# A helical minibinder against a Holdemanella DUF2513 protein

A phenylalanine near the C-terminus stands out among the leucines and isoleucines of a helical stretch on the target, a DUF2513 domain-containing protein from Holdemanella. The site runs from there past a charged patch to an N-terminal helix and its neighbouring loops.

Target sequence: MKLNQDLVRLLLSAVEASPEPVNLASLDFEGFTRLEIDSHCEELFDRGFIKGEVNKYIGSTDYIAFCLTPEGSAFLESLTTKKLRFLKKLINPILHFVRDVLVQHFANKF

Starting binder, 63 residues in two helices: MTKEEAIKQMHMALKIYNEEMEDNRRAYAATKSKYQRAYYARQYNKFESERDFLEGLLRFVKS

The two are predicted to dock like this:
């Protein structure tokens, strides 16, 4: 199954942030259908990213997440780290440029 | 790096900050747990502060 990275980040982050078990079936995210959310929950449990219980009933399924597994935590970190690493690569040259503009400004003043 | 290149990179970084803020806003809206809401609000506020700082730098460079 092909995963939507934004939805995966939202689901795994919700588990990581909670000191209590969370039923992922109760979560609604703007821009994602119930079918998309439920299918992602199923896959995340199947991949072993979430420690918890999948309770199947007639007409519904509960996804009770206790915590992330080490594999789930590492996966979430990898998604976050790539984007933030790129952001840091953008920020450092920007700050260097701004410093140079400030130095030039003071040099021109005298 | 040129002024034009710096402005372009600043806009790329602002886009990433806005995306991170939106992700946290959506997560906040999706949950009822006070613990989860508090976490997403803290993340949103952190990225908002960093985004606002960068917007200030952008205004300085353009001035």
């Amino acid at each position: 199954m092909k995963l939507n990275q934004d939805l995966v980040r939202l689901l795994l982050s919700a588990v990581e942030a909670s000191p209590e078990p969370v039923n992922l079936a109760s979560l609604d995210f703007e821009g994602f259908t119930r079918l998309e959310i439920d299918s992602h929950c199923e896959e995340l449990f199947d991949r072993g990213f979430i420690k918890g219980e999948v309770n199947k009933y007639i007409g519904s399924t509960d996804y009770i997440a206790f915590c992330l597994t080490p594999e789930g935590s590492a996966f979430l970190e990898s998604l976050t780290t790539k984007k933030l690493r790129f952001l840091k690569k953008l920020i450092n040259p920007i700050l260097h440029f701004v410093r140079d503009v400030l130095v030039q400004h003071f040099a021109n003043k005298f | 790096m040129t002024k034009e290149e710096a402005i372009k990179q600043m806009h790329m970084a602002l886009k990433i900050y806005n995306e991170e803020m939106e992700d946290n806003r959506r997560a906040y809206a999706a949950t009822k747990s006070k613990y989860q809401r508090a976490y997403y609000a803290r993340q949103y506020n952190k990225f908002e502060s960093e985004r606002d700082f960068l917007e200030g730098l952008l205004r300085f460079v353009k001035s």

All structures and binding outcomes here are computational estimates, and none has been measured. Each step applies one or more substitutions to the template, meaning the best design so far, and is compared with it.

## The hydrophobic stretch and its charged edge

Step 1 is Y17Q, and predicted binding is weaker. The binder's Y17 rests against the target's L87 and I91, whereas the glutamine variant cannot be placed with confidence. A polar amide is probably a poor partner for these aliphatic side chains. The template keeps Y17.

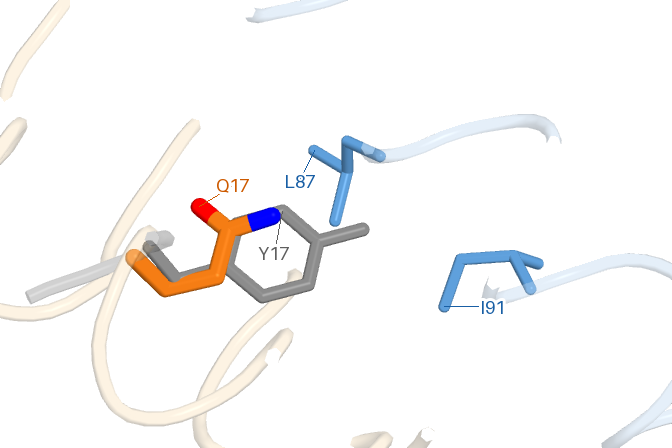
Y17Q laid onto the earlier pose beside the target's L87 and I91, with the old side chain gray, the new one orange and target residues blue. Here and below, any dashes link polar atoms that lie close in one sampled model; the text counts only contacts that most of the models share.

With A6P in step 2, the modelled interface is about as good as before. Proline touches the target's F97 just as alanine does. The binder's V61 picks up the target's V98 and V101, while its M1 leaves the target's P93. The substitution is not kept.

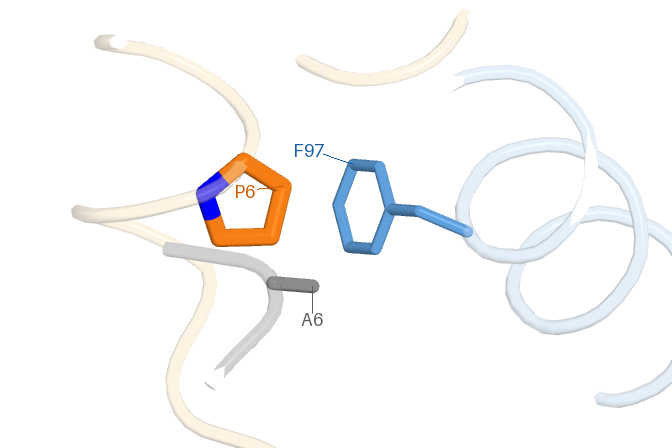
A6P next to the target's F97.

Step 3 makes E19K, and predicted binding is stronger. The local contacts do not explain this, since a salt bridge to the target's K83 gives way to neighbouring positive charges. However, the pose shifts. The binder's K32 backbone now hydrogen-bonds to the target's E30, its S33 bonds to the backbone of the target's D28, and its Y35 meets the target's L27. The benefit may come from this new seating. E19K enters the template.

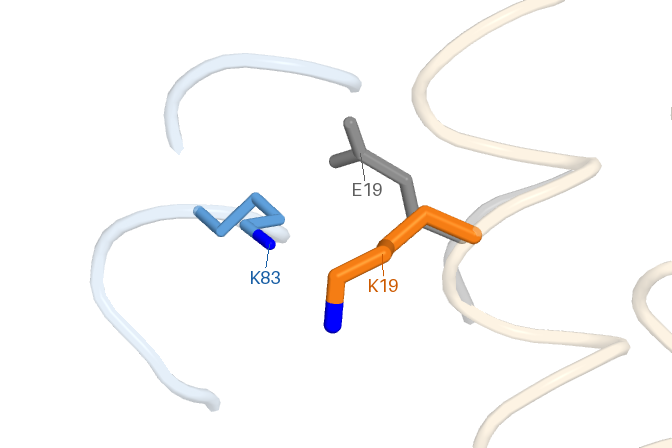
E19K and the target's K83, with the old binder laid onto the new pose.

F53I, in step 4, leaves predicted binding essentially unchanged. The phenylalanine only grazes the target's L95 and isoleucine finds no lasting partner, so there seems to be little to lose. F53 stays.

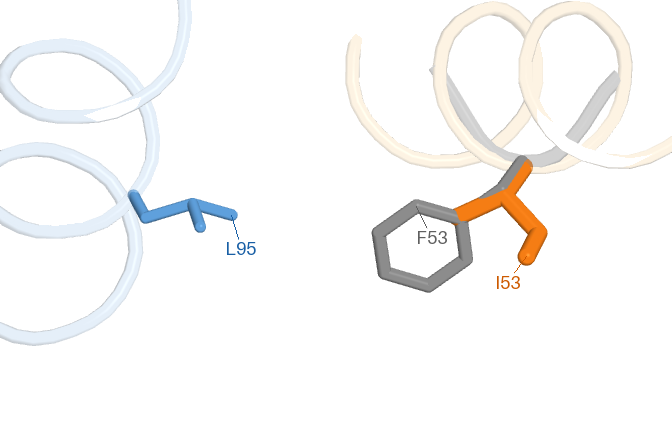
F53I near the target's L95.

Step 5 combines Q9M and F47W, and the modelled interface improves. Methionine retains the glutamine's contacts with the target's L90 and I94 and adds P93, while the aromatic at binder position 47 moves from the target's L84 to L87. Both new side chains offer plenty of nonpolar surface to a greasy helix. The pose shifts again, bringing the binder's K19 and E20 into salt bridges with the target's D6 and R9, respectively. Neither substitution can be credited alone, and both are carried forward.

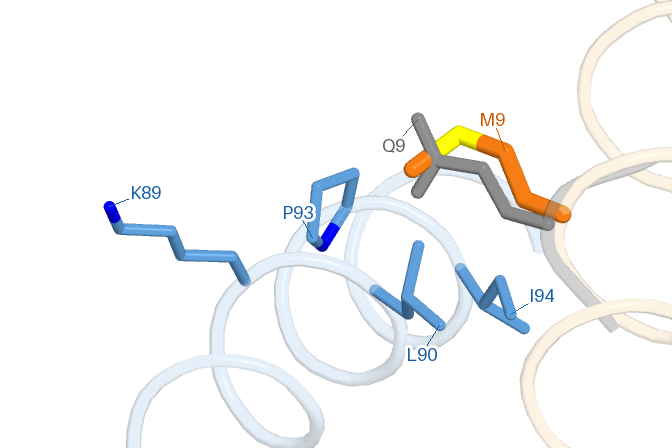
Q9M among the target's K89, L90, P93 and I94, with the old binder laid onto the new pose.

## The acidic loop and the N-terminal helix

In step 6, R26L weakens predicted binding. The binder's arginine lies against the target's E30 and donates a hydrogen bond to its backbone. Leucine preserves the packing but has no side-chain donor, which may account for the loss. The template retains R26.

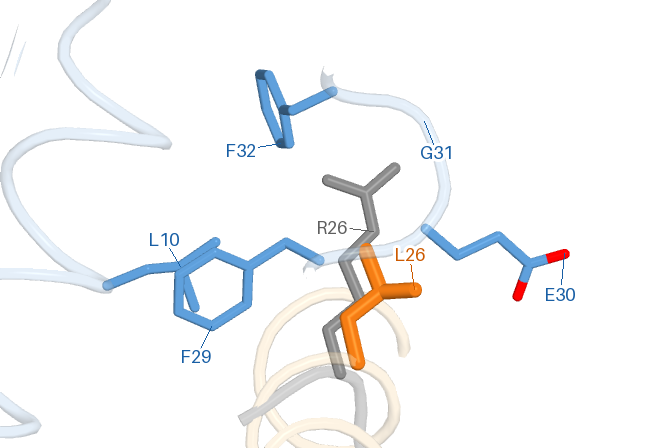
R26L with the target's L10 and its F29 to F32 loop.

Step 7 removes a hydroxyl through Y40F, and the modelled interface improves. The tyrosine hydrogen-bonds to the backbone of the target's A14, while phenylalanine simply packs against that residue. Elsewhere, the binder's L57 gains the target's V98. A plain ring may settle on this small nonpolar surface more easily than one whose hydroxyl needs a partner. F40 joins the template.

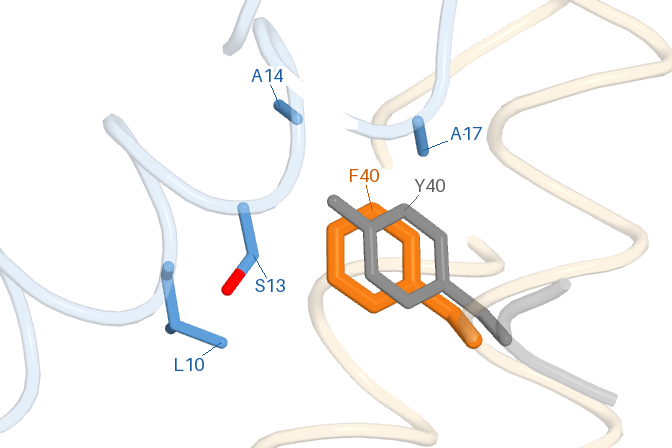
Y40F facing the target's L10, S13, A14 and A17.

## The two ends of the site

Step 8 is K3M, and predicted binding is much weaker. Methionine packs against the target's F97, which the lysine only brushes. The binder's V61 loses its own contact with F97, although its F53 gains the target's L95. Methionine may be competing with V61 for the ring, but these contacts hardly explain so large a drop. K3 remains.

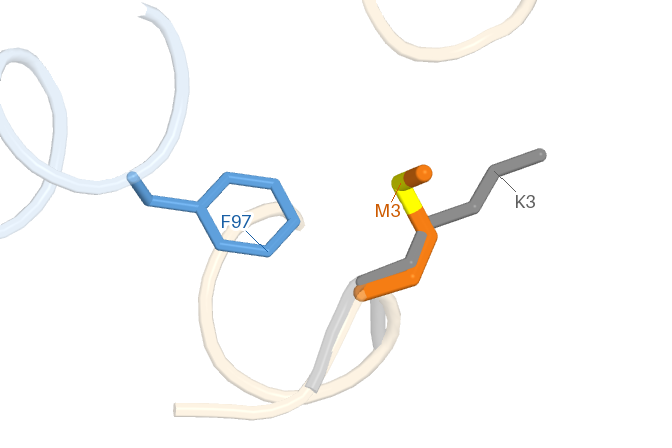
K3M beside the target's F97.

At the opposite end, step 9 makes Y35F, with no appreciable change in the modelled interface. Either ring sits on the target's P19, suggesting that the hydroxyl contributes little. The template keeps the tyrosine.

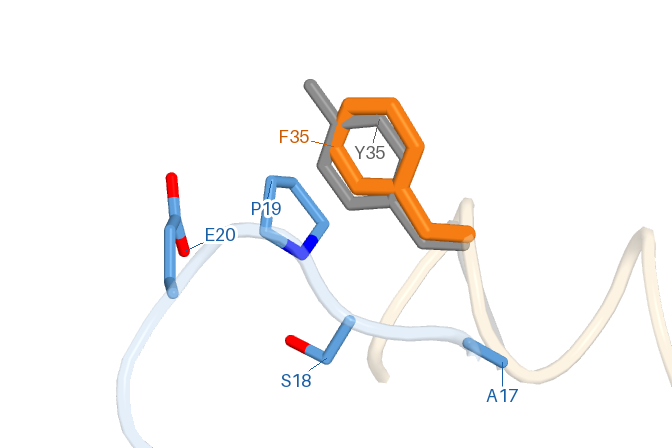
Y35F against the target's A17, S18, P19 and E20.

## The central leucines and the loop rim

Step 10 pairs M12I with Y17M, and predicted binding holds about level. Isoleucine takes over the contact with the target's L90, and methionine stays on the target's L87 while giving up I91. Read alongside Y17Q, this suggests that binder position 17 needs hydrophobic bulk more than an aromatic ring as such. Neither substitution is adopted.

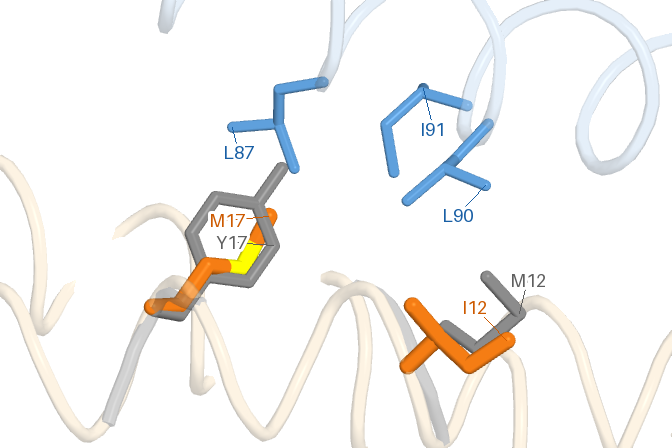
Y17M and M12I with the target's L87, L90 and I91.

With A30V in step 11, the modelled interface deteriorates. The binder's alanine fits against the target's F29, but valine only skims D28, and the salt bridge from the binder's R25 to the target's E30 disappears. The binder's Y39 and F53 gain contacts with the target's S13 and L95, respectively, without making up the difference. A branched side chain may be too bulky here, and A30 stays.

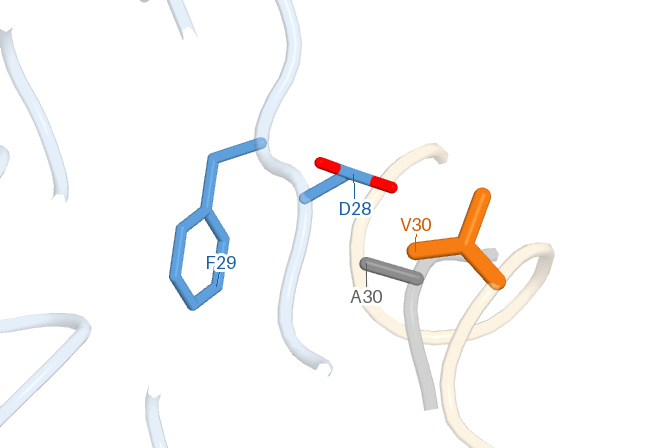
A30V near the target's D28 and F29.

Step 12 introduces T31E, Q36Y and L57D together. Predicted binding is far weaker, and no reliable pose emerges. In the template, T31 barely reaches the target's L27, Q36 bonds to the backbone of the target's A14 and packs on A14 and S18, and L57 lies on the target's V98. A carboxylate against that valine is a plausible cause, as is losing the glutamine's hydrogen bond, but the effects cannot be separated. All three are dropped.

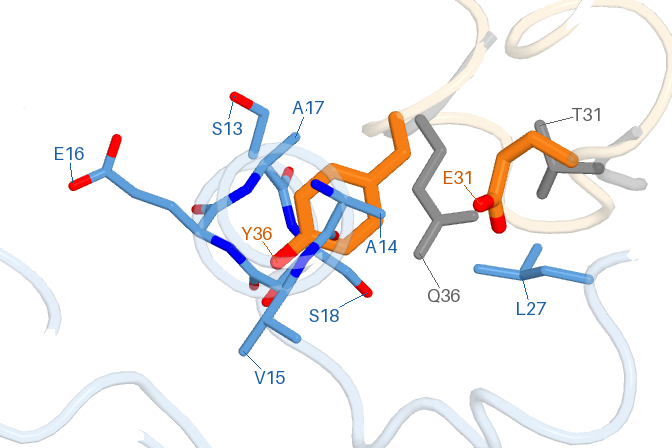
Q36Y and T31E laid onto the earlier pose, near the target's S13 to S18 and L27.

In step 13, R25L and Q36R together weaken predicted binding. Leucine gives up the salt bridge to the target's E30 and makes no stable contact. Arginine keeps the backbone bond to the target's A14, adds one to its E20, and lies along its A17, S18 and V22. Meanwhile the binder's A27, Y35 and Y39 lose their packing on the target's F29, P19 and S13, respectively. The longer side chain may disturb its neighbours, though either substitution could be responsible. The template is unchanged.

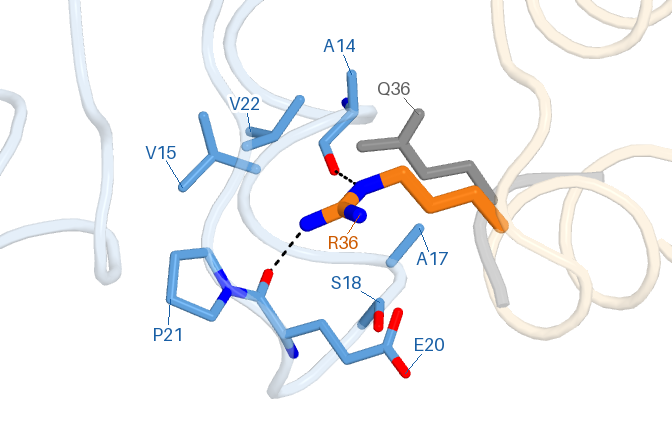
Q36R among target residues including A14, A17, S18, E20 and V22.

Step 14 repeats R26L, now on the template containing F40, and the modelled interface is about the same. Here the arginine only packs on the target's E30, without the backbone hydrogen bond, and leucine does likewise. The binder's A30 also gains the target's D28. The contrast with step 6 suggests that arginine matters when it makes that bond. R26 is retained.

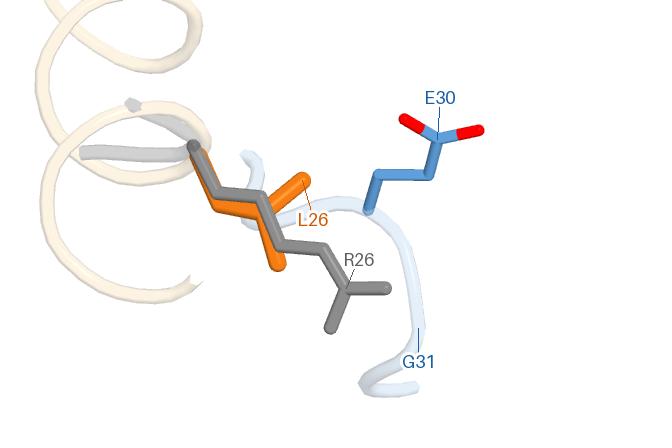
R26L beside the target's E30 and G31.

## The faces around the target's L10 and L90

Step 15 brings M9R, R25K and A27V, and predicted binding strengthens. Arginine stays on the target's L90 and I94, presumably through its aliphatic stem, but misses P93. Lysine does not maintain the salt bridge to the target's E30. Valine keeps the alanine's contact with the target's F29 and also reaches L10. The binder's Y17 and L57 lose the target's I91 and V98, respectively. Better filling between the target's L10 and F29 is a reasonable explanation, but no variant tests A27V alone. All three pass into the template.

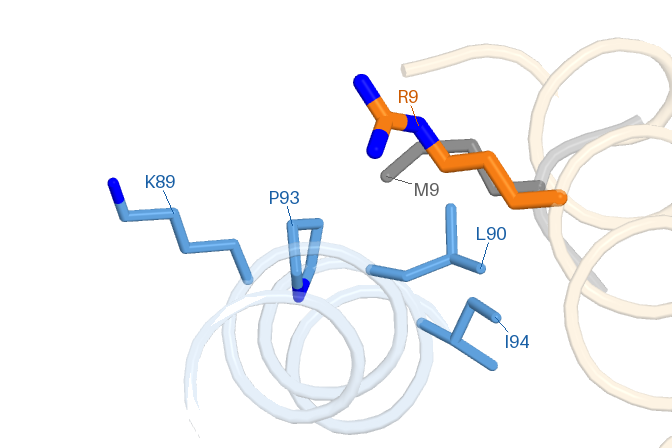
M9R with the target's K89, L90, P93 and I94.

Step 16 combines Y39K and F40L, and the modelled interface deteriorates sharply. The binder's Y39 hydrogen-bonds to the target's S13 and covers S13 and A17, while its F40 covers the target's S13 and A14. Neither replacement holds a steady contact. Nearby contacts rearrange, with the binder's V27 moving from the target's L10 to S13. Broad rings probably suit this patch of small residues, although their separate contributions are unknown. Both aromatics stay.

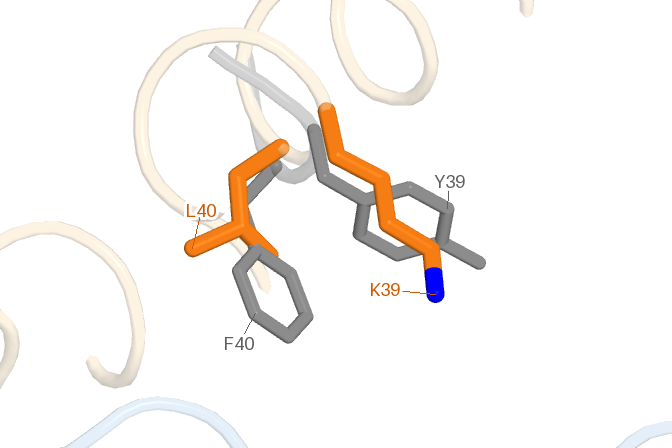
F40L and Y39K, with the old binder laid onto the new pose and no target residue close enough to draw.

A13L, in step 17, makes little difference to predicted binding. Leucine keeps the contact with the target's L90 and extends to I91, but the binder's L54 loses I91 and its I16 loses the target's F86. The extra bulk appears to redistribute packing without improving it, and A13 remains.

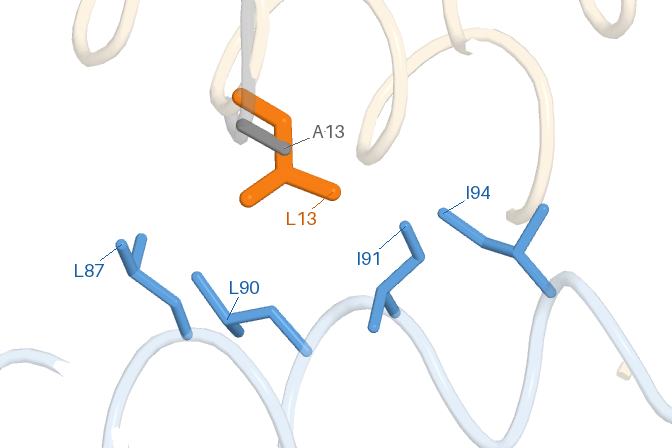
A13L among the target's L87, L90, I91 and I94.

## What the target wants from a binder

The best design is the template from step 15, which differs from the start by Q9R, E19K, R25K, A27V, Y40F and F47W. Its modelled interface is confident, and its predicted binding is far stronger than that of the starting design.

Final sequence: MTKEEAIKRMHMALKIYNKEMEDNKRVYAATKSKYQRAYFARQYNKWESERDFLEGLLRFVKS

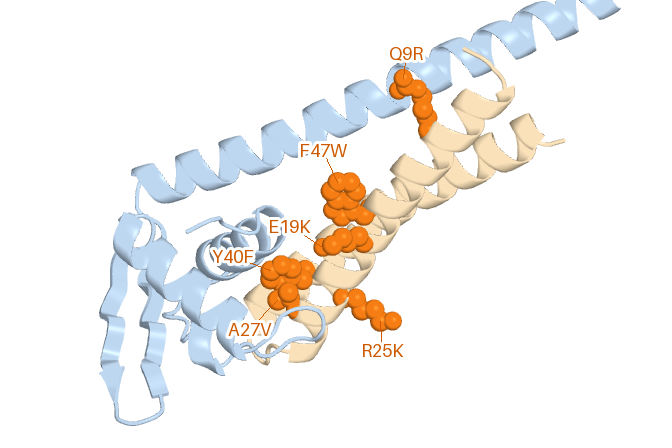
The final complex, with the target pale blue, the binder pale orange and side chains that differ from the start as orange spheres.

The predictions favor broad nonpolar coverage of the target from F86 to L102. Binder I16, Y17 and W47 gather on the target's L87, while binder positions 9, 12 and 13 cover its L90. The binder's M1, A6 and V61 surround the target's F97, and its F60 covers the target's V98, V101 and L102. Binder position 17 appears to need a sizeable hydrophobic side chain, whereas position 9 accepts a long one even with a charged tip.

At the charged edge, the models favor lysine at binder position 19, which ends up paired with the target's D6, while binder E20 bridges the target's R9 and K83. Toward the loops, they favor rings at binder positions 39 and 40, with phenylalanine preferred at 40, and a small alanine at 30 against the target's F29. The best design also has valine at 27 and a backbone-bonding glutamine at 36, though neither is tested alone.

The substitutions to avoid, by these predictions, are glutamine at binder position 17, methionine at 3, valine at 30 and the joint loss of the rings at 39 and 40. Aspartate at 57 is suspect, and replacing R26 is risky wherever it bonds to the target's backbone. An added contact is not enough in itself, since in several variants it comes at the expense of a neighbour's.